# Nanobody edits against a Silvimonas surface-adhesin protein E-like domain

The target is the surface-adhesin protein E-like domain-containing protein from Silvimonas.

Target sequence: MLPLLLATTLFSLDGTNQIDMDSVKRMGNVVTVRMATSGLKLDKDPRIANALSDLELDCTAHKARIVDSFYFDQGYKLVNKTPPHDSKLTPYTDDSVFALVEAKLCDVPALLPAPAPASTK

Starting nanobody, numbered sequentially: QVQLVESGGGLVQAGGSLRLSCAASGATFILYAMTWFRQAPGKEREFVAAVSGYGDIATYLPSVKGRFTISRDNAKNTVYLQMSSLKPEDTAVYYCGGERGRRSTKPEDIDYWGQGTQVTVSS

This is the structural model for those sequences.
Amino acid sequence: MLPLLLATTLFSLDGTNQIDMDSVKRMGNVVTVRMATSGLKLDKDPRIANALSDLELDCTAHKARIVDSFYFDQGYKLVNKTPPHDSKLTPYTDDSVFALVEAKLCDVPALLPAPAPASTK
Amino acid sequence: QVQLVESGGGLVQAGGSLRLSCAASGATFILYAMTWFRQAPGKEREFVAAVSGYGDIATYLPSVKGRFTISRDNAKNTVYLQMSSLKPEDTAVYYCGGERGRRSTKPEDIDYWGQGTQVTVSS
Repeated sequence: MLPLLLATTLFSLDGTNQIDMDSVKRMGNVVTVRMATSGLKLDKDPRIANALSDLELDCTAHKARIVDSFYFDQGYKLVNKTPPHDSKLTPYTDDSVFALVEAKLCDVPALLPAPAPASTK
Repeated sequence: QVQLVESGGGLVQAGGSLRLSCAASGATFILYAMTWFRQAPGKEREFVAAVSGYGDIATYLPSVKGRFTISRDNAKNTVYLQMSSLKPEDTAVYYCGGERGRRSTKPEDIDYWGQGTQVTVSS
């Protein structure tokens, strides 16, 4: 539970959401990543303070889903989990956390032109 | 409708410095990688520098690396190009461009362009 967070490189998307950069997998235009969320306050279950979620994002179609989630209390004791389910990718709004994941993980390195050798002849 | 407006160009002596700005409106700025291109008279538009949406990754044309720095301030929807140790061959119109999610070196991949700002470096 806690060792999973300590054994990886985390990138902060915002004040409450971090992604595990060592969990990133790419298949074509689709990327998967684990996200840690802190500071949760859910009326439905006030024990929940933290979550780990597996996300799937299509960088071209701009569609995403949550594959599964694990919910923890403040001491990182597991409180609940959702089972993996076969949902389809759906569009997300620009203000969603998926937009932040897109901004971080869908950036493809630019190809730089090689410096042209001088024409010395 | 996304709009990009460059400013900060002008005349400067060789060895001098300029800071270009590009203000964006009408889009969720962090989703866009921002890129500077330049075009000298009689030449094609050339990639200069690009910065990722979070601003944590930058890519440079080799001839400007170490002299130019691209950065962005997402709170102000603005991207900057700090140019130092300027040379006469840096003389061009500089254009700001944006592309969703990617940092491209190719002009044909850019979704939105500004109108450009002139930089002239004299000997």

All structures and binding effects were computed with a model, and none was measured.

## Mutant 1: R102D

R102D, a charge reversal in CDR3, reduced predicted binding. The model could not place either this mutant or the starting nanobody reliably, so no contacts explained the drop. The starting sequence remained the working design.

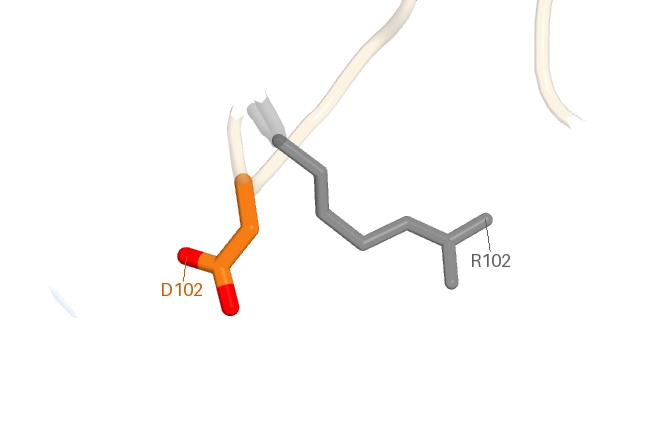
R102D, with the old binder laid onto the new pose and no target residue close enough to draw (close-ups show old side chains gray, new ones orange and target residues blue). In every panel, a dashed line is a polar contact in that particular model; only those that persist from model to model count as bonds in the text.

## Mutant 2: I30V

I30V in CDR1 improved predicted binding and became the working design. The nanobody now had a defined pose, with Val30 just brushing the target's helical Leu100 and Ala103. Such light contact did not explain why removing a methyl group helped.

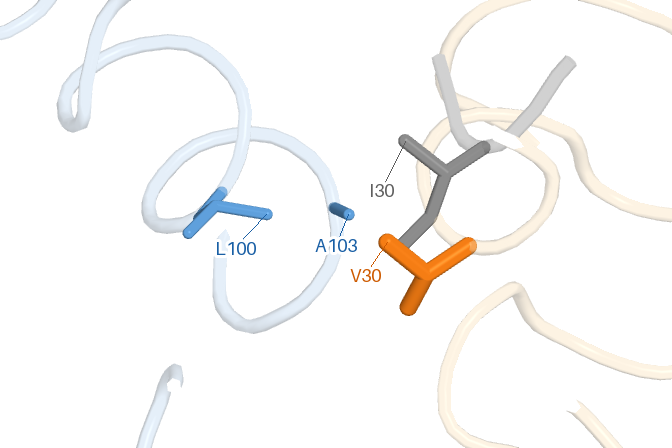
I30V near target Leu100 and Ala103.

## Mutant 3: R102S

R102S was predicted to weaken binding and was discarded. The binder's Arg102 had hydrogen-bonded to the backbone of target Cys106 and rested against Asp107. With serine the pose became uncertain, perhaps because the short side chain could not reach this target loop.

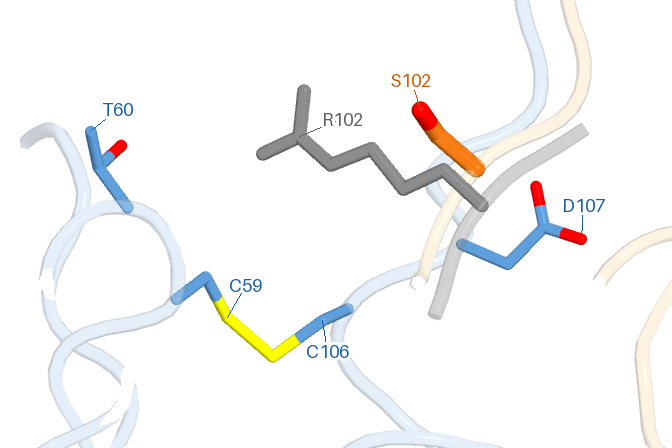
R102S with target Cys59, Thr60, Cys106 and Asp107.

## Mutant 4: Y54W/G101S

Y54W/G101S greatly improved predicted binding, and both edits entered the working design. In CDR2, Tyr54 had lain against target Phe11, Leu13, Ala103 and Lys104. Trp54 kept these neighbors, added Leu100, and moved the hydrogen bond from the backbone of Leu13 to that of Leu100. The larger ring plausibly covered this mostly nonpolar patch better.

In CDR3, Gly101 had only grazed target Glu102 and Asp107, whereas Ser101 sat against Glu102 and hydrogen-bonded to it. The pose also shifted: binder Leu31 traded target Leu100 for Glu102, and binder Arg100 gained contact and a hydrogen bond with His62. This mutant could not separate the two edits' contributions.

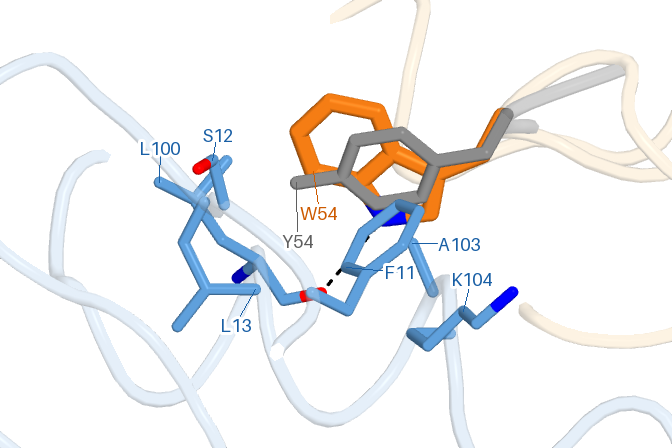
Y54W among target Phe11, Leu13, Leu100, Ala103 and Lys104.

## Mutant 5: I57T/D111T

I57T/D111T was predicted to strengthen binding, and the pair was carried into the working design. In CDR2, Ile57 had made no lasting target contact, and Thr57 only skimmed target Asp107. CDR3 position 111 had no lasting contact before or after. The contacts left the gain unexplained, and neither edit could be credited alone.

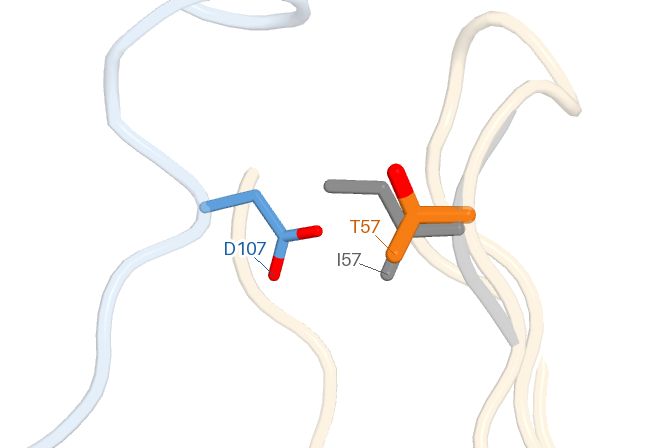
I57T near target Asp107.

## Mutant 6: W54F/S101R

W54F/S101R sharply reduced predicted binding and was dropped. Phe54 touched the same target residues as tryptophan but, lacking a ring NH, lost the hydrogen bond to the Leu100 backbone. Arg101 left the serine's partner, target Glu102, and hydrogen-bonded to His62, while binder Arg100 lost its hold on that histidine.

In the shifted pose, binder Leu31 also lost target Glu102, and binder Arg102 picked up Leu112. Either the missing hydrogen bond or competition between neighboring arginines could have been responsible.

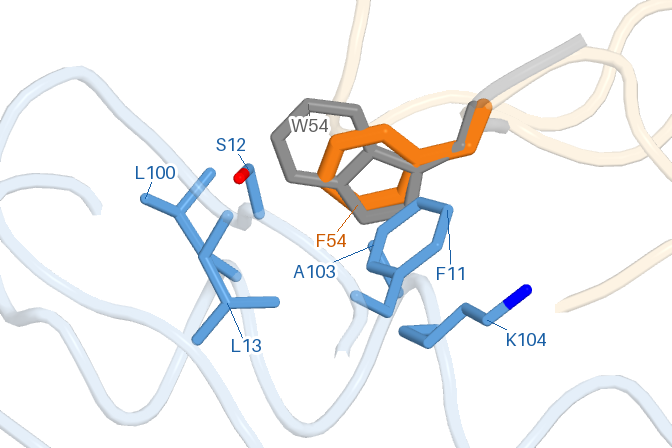
W54F among target Phe11, Leu13, Leu100, Ala103 and Lys104.

## Mutant 7: S101G

Reverting one residue with S101G made the nanobody far less likely to bind, by the model, so serine stayed. In the working design Ser101 leaned on target Glu102, though it no longer showed a hydrogen bond. With glycine, no reliable pose emerged even though Trp54 was present. Serine probably helped by filling a small space and limiting CDR3 flexibility.

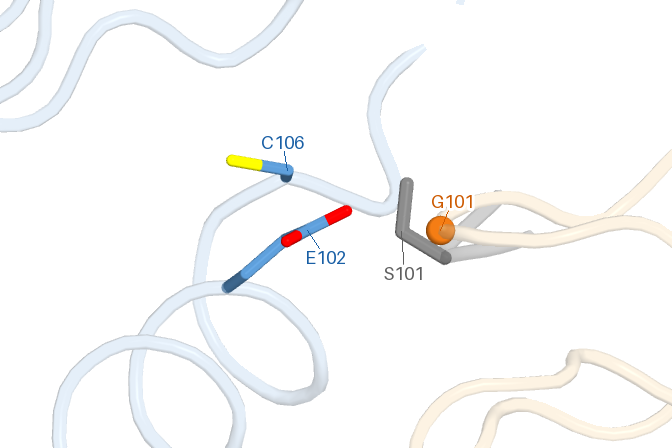
S101G laid onto the earlier design's pose, with target Glu102 and Cys106.

## Mutant 8: L31I/R103S

Predicted binding fell steeply with L31I/R103S, and neither edit was kept. In CDR1, Leu31 had nestled against target Asp94, Ala99 and Glu102. In CDR3, Arg103 had held target Asp107 through a salt bridge, close contact and a hydrogen bond from its own backbone.

The mutant could not be placed with confidence. Serine removed the positive charge, and isoleucine branches closer to the backbone than leucine, so either could have disturbed the fit.

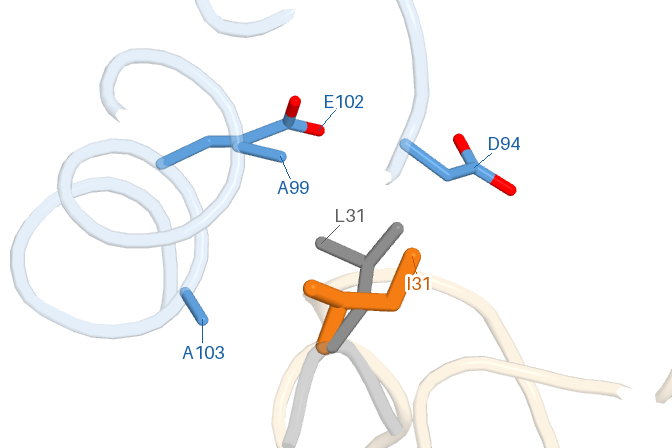
L31I with target Asp94, Ala99, Glu102 and Ala103.

## Mutant 9: R100Y

R100Y in CDR3 was predicted to weaken binding greatly and was rejected. Binder Arg100 had formed salt bridges with target Asp94 and Glu102 and a hydrogen bond with His62. Tyr100 still touched His62 and hydrogen-bonded to Asp94, but the salt bridges were gone, and binder Leu31 slid from target Glu102 to Leu100. A neutral hydroxyl was apparently a poor substitute for a positive charge between these acids.

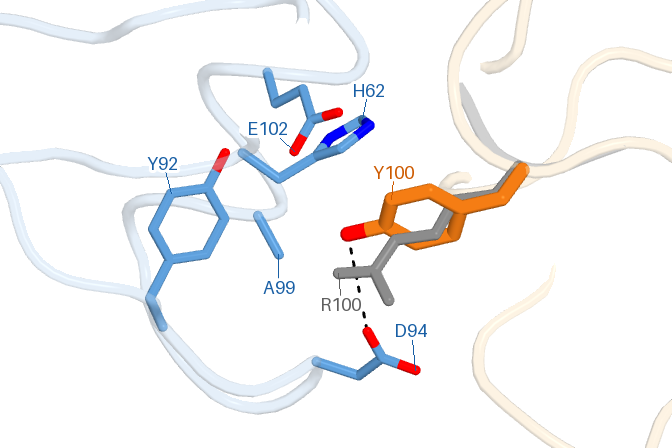
R100Y, with the old binder laid onto the new pose, beside target His62, Tyr92, Asp94 and Glu102.

## Mutant 10: D56N/R100F

D56N/R100F was much less likely to bind, by the model, and was set aside. Asparagine removed the charge that had paired CDR2 Asp56 with target Lys104. Phenylalanine offered neither charge nor hydrogen bonding to Arg100's former partners, His62, Asp94 and Glu102. The pose became unreliable. Given mutant 9, losing arginine may have been enough, so the cost of D56N remained unknown.

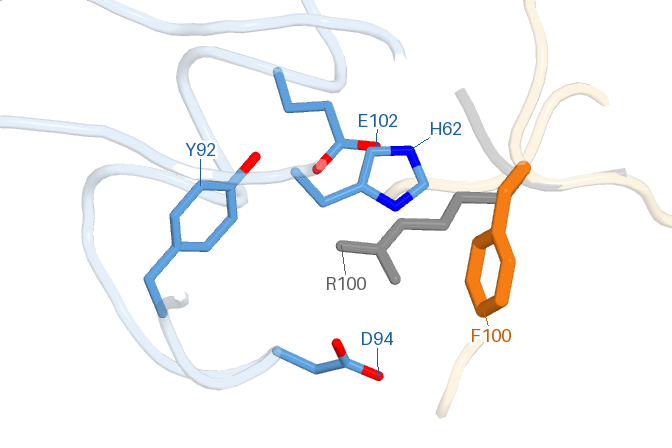
R100F laid onto the earlier design's pose, with target His62, Tyr92, Asp94 and Glu102.

## Mutant 11: V30I/S101G

Restoring two starting residues with V30I/S101G greatly reduced predicted binding, and the working design stood. Ile30 pressed against target Leu100, which valine had only brushed along with Ala103. Gly101 gave up serine's firm contact with target Glu102 for glancing ones with Glu102, Cys106 and Asp107. S101G alone had already caused a large predicted loss, and the closer contact at position 30 did not rescue it.

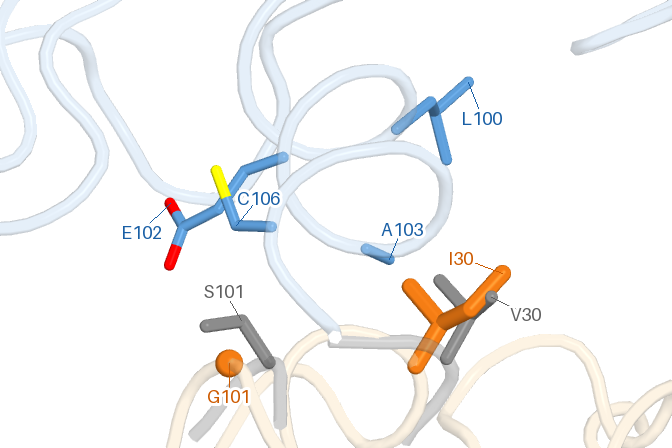
V30I and S101G with target Leu100, Glu102, Ala103 and Cys106.

## Mutant 12: W54P/R100S

W54P/R100S caused a large drop in predicted binding and was not adopted. The model found no dependable pose. Proline removed the broad ring that had covered the target patch around Phe11, Leu13 and Leu100, and may have distorted CDR2. Serine could not form Arg100's salt bridges to target Asp94 and Glu102. The loss could not be divided between them.

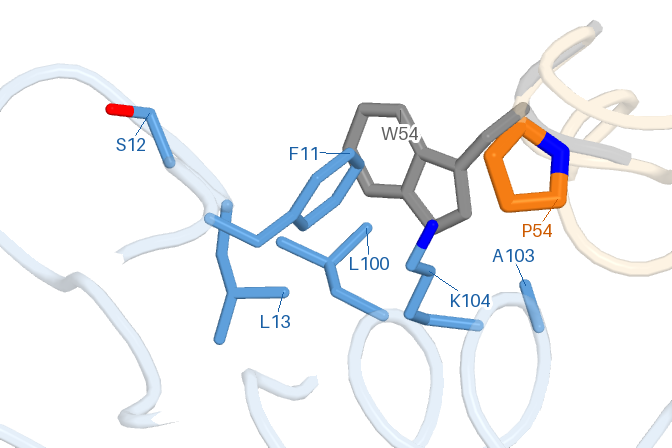
W54P laid onto the earlier design's pose, with target Phe11, Leu13, Leu100, Ala103 and Lys104.

## Mutant 13: R103K

The conservative edit R103K reduced predicted binding, so arginine was retained. Lys103 kept the salt bridge, backbone hydrogen bond and close contact with target Asp107, so the contacts did not account for the difference. Arginine's flat guanidinium group may have matched the carboxylate better than lysine's amine did.

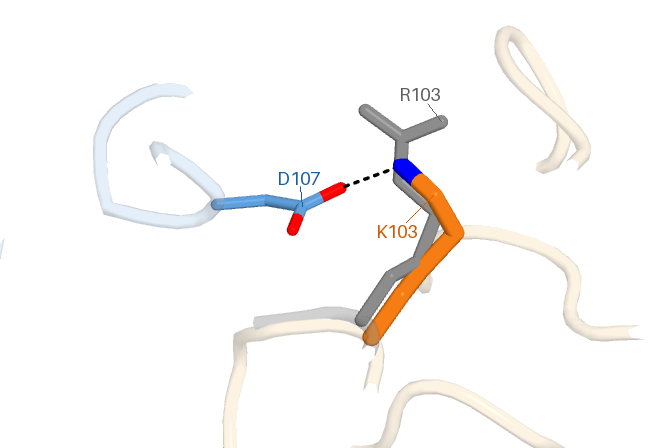
R103K beside target Asp107.

## Mutant 14: T28N/R100D

T28N/R100D was predicted to weaken binding severely and was discarded. In CDR1, Thr28 had rested on target Asp94, also a partner of binder Arg100. The mutant had no trustworthy pose. Aspartate at position 100 would have faced target Asp94 and Glu102, probably turning attraction into repulsion, while the effect of Asn28 could not be separated.

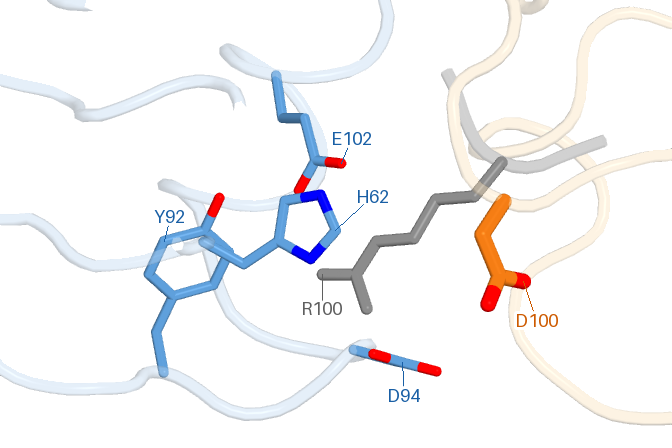
R100D laid onto the earlier design's pose, with target His62, Tyr92, Asp94 and Glu102.

## Mutant 15: V30F/S52N

With V30F/S52N, predicted binding was much reduced, and the working design was kept. Both larger side chains made firmer contact than their predecessors: Phe30 with target Ala99, Leu100 and Ala103, and CDR2 Asn52 with Asp107. Binder Thr28 also gained a hydrogen bond to Asp94.

However, the pose shifted, and binder Arg100 lost its hydrogen bond to His62 and its salt bridge to Asp94. The added bulk seemed to buy local contact at the expense of more valuable interactions.

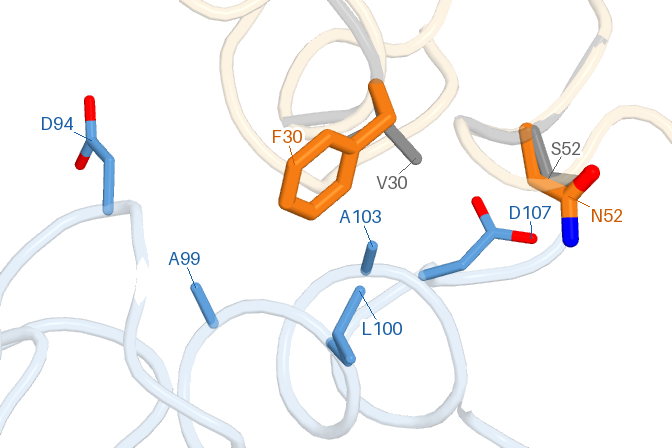
V30F and S52N, with the old binder laid onto the new pose, near target Asp94, Ala99, Leu100, Ala103 and Asp107.

## Mutant 16: R103T

R103T left the nanobody far less likely to bind, by the model, and was rejected. Thr103 kept the contact and backbone hydrogen bond with target Asp107, but a side-chain hydrogen bond replaced the salt bridge. The predicted loss was larger than with lysine, suggesting that positive charge mattered here and that arginine supplied it best.

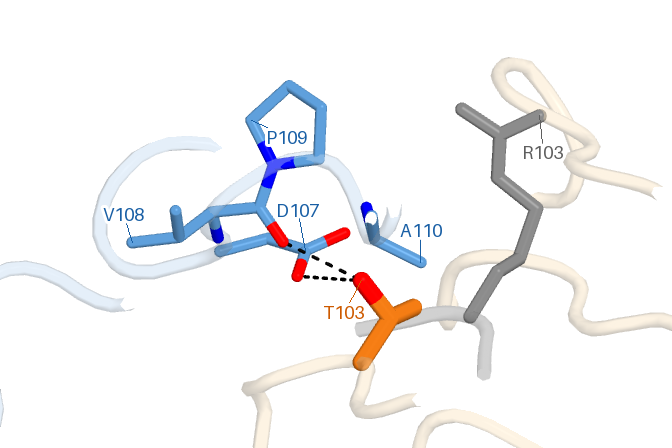
R103T with target Asp107, Val108, Pro109 and Ala110.

## What the predictions favor for this target

The best design was mutant 5, carrying I30V/Y54W/I57T/G101S/D111T. Its predicted binding was far better than the start's, and its interface was modelled with confidence.

Final sequence: QVQLVESGGGLVQAGGSLRLSCAASGATFVLYAMTWFRQAPGKEREFVAAVSGWGDTATYLPSVKGRFTISRDNAKNTVYLQMSSLKPEDTAVYYCGGERSRRSTKPEDITYWGQGTQVTVSS

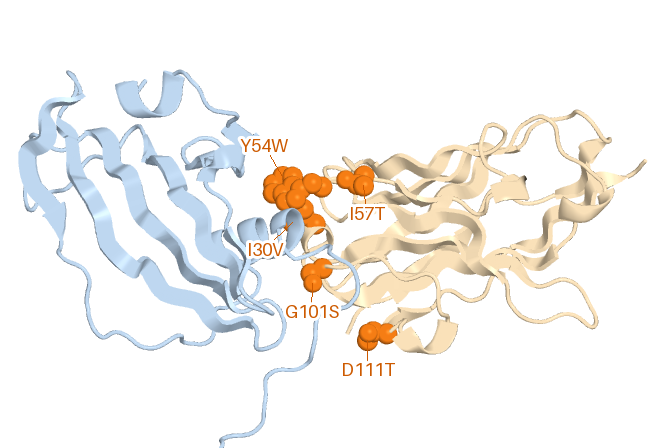
The whole final complex, with the target pale blue, the binder pale orange and side chains that differ from the start as orange spheres.

The predictions favored positive charge in CDR3 facing the target's acids. Binder Arg100 bridged Asp94 and Glu102 while hydrogen-bonding to His62, and binder Arg103 paired with Asp107, with Arg102 lying alongside. Between these arginines, small, polar Ser101 suited the space next to target Glu102.

In CDR2, the preferred design had Trp54, a large aromatic hydrogen-bond donor, on the patch formed by target Phe11, Leu13, Leu100, Ala103 and Lys104, and acidic Asp56 opposite Lys104. In CDR1, compact Val30 sat by the target helix, with Thr28 against Asp94 and Leu31 against Asp94, Ala99 and Glu102. Positions 28, 31, 54 and 56 were changed only in paired edits, so their individual requirements were less certain.

The predictions argued against replacing the arginines at 100, 102 or 103, putting glycine at 101, and adding bulk at 30 and 52 together. Extra contact was not favored when it came with a shift that pulled Arg100 from its partners.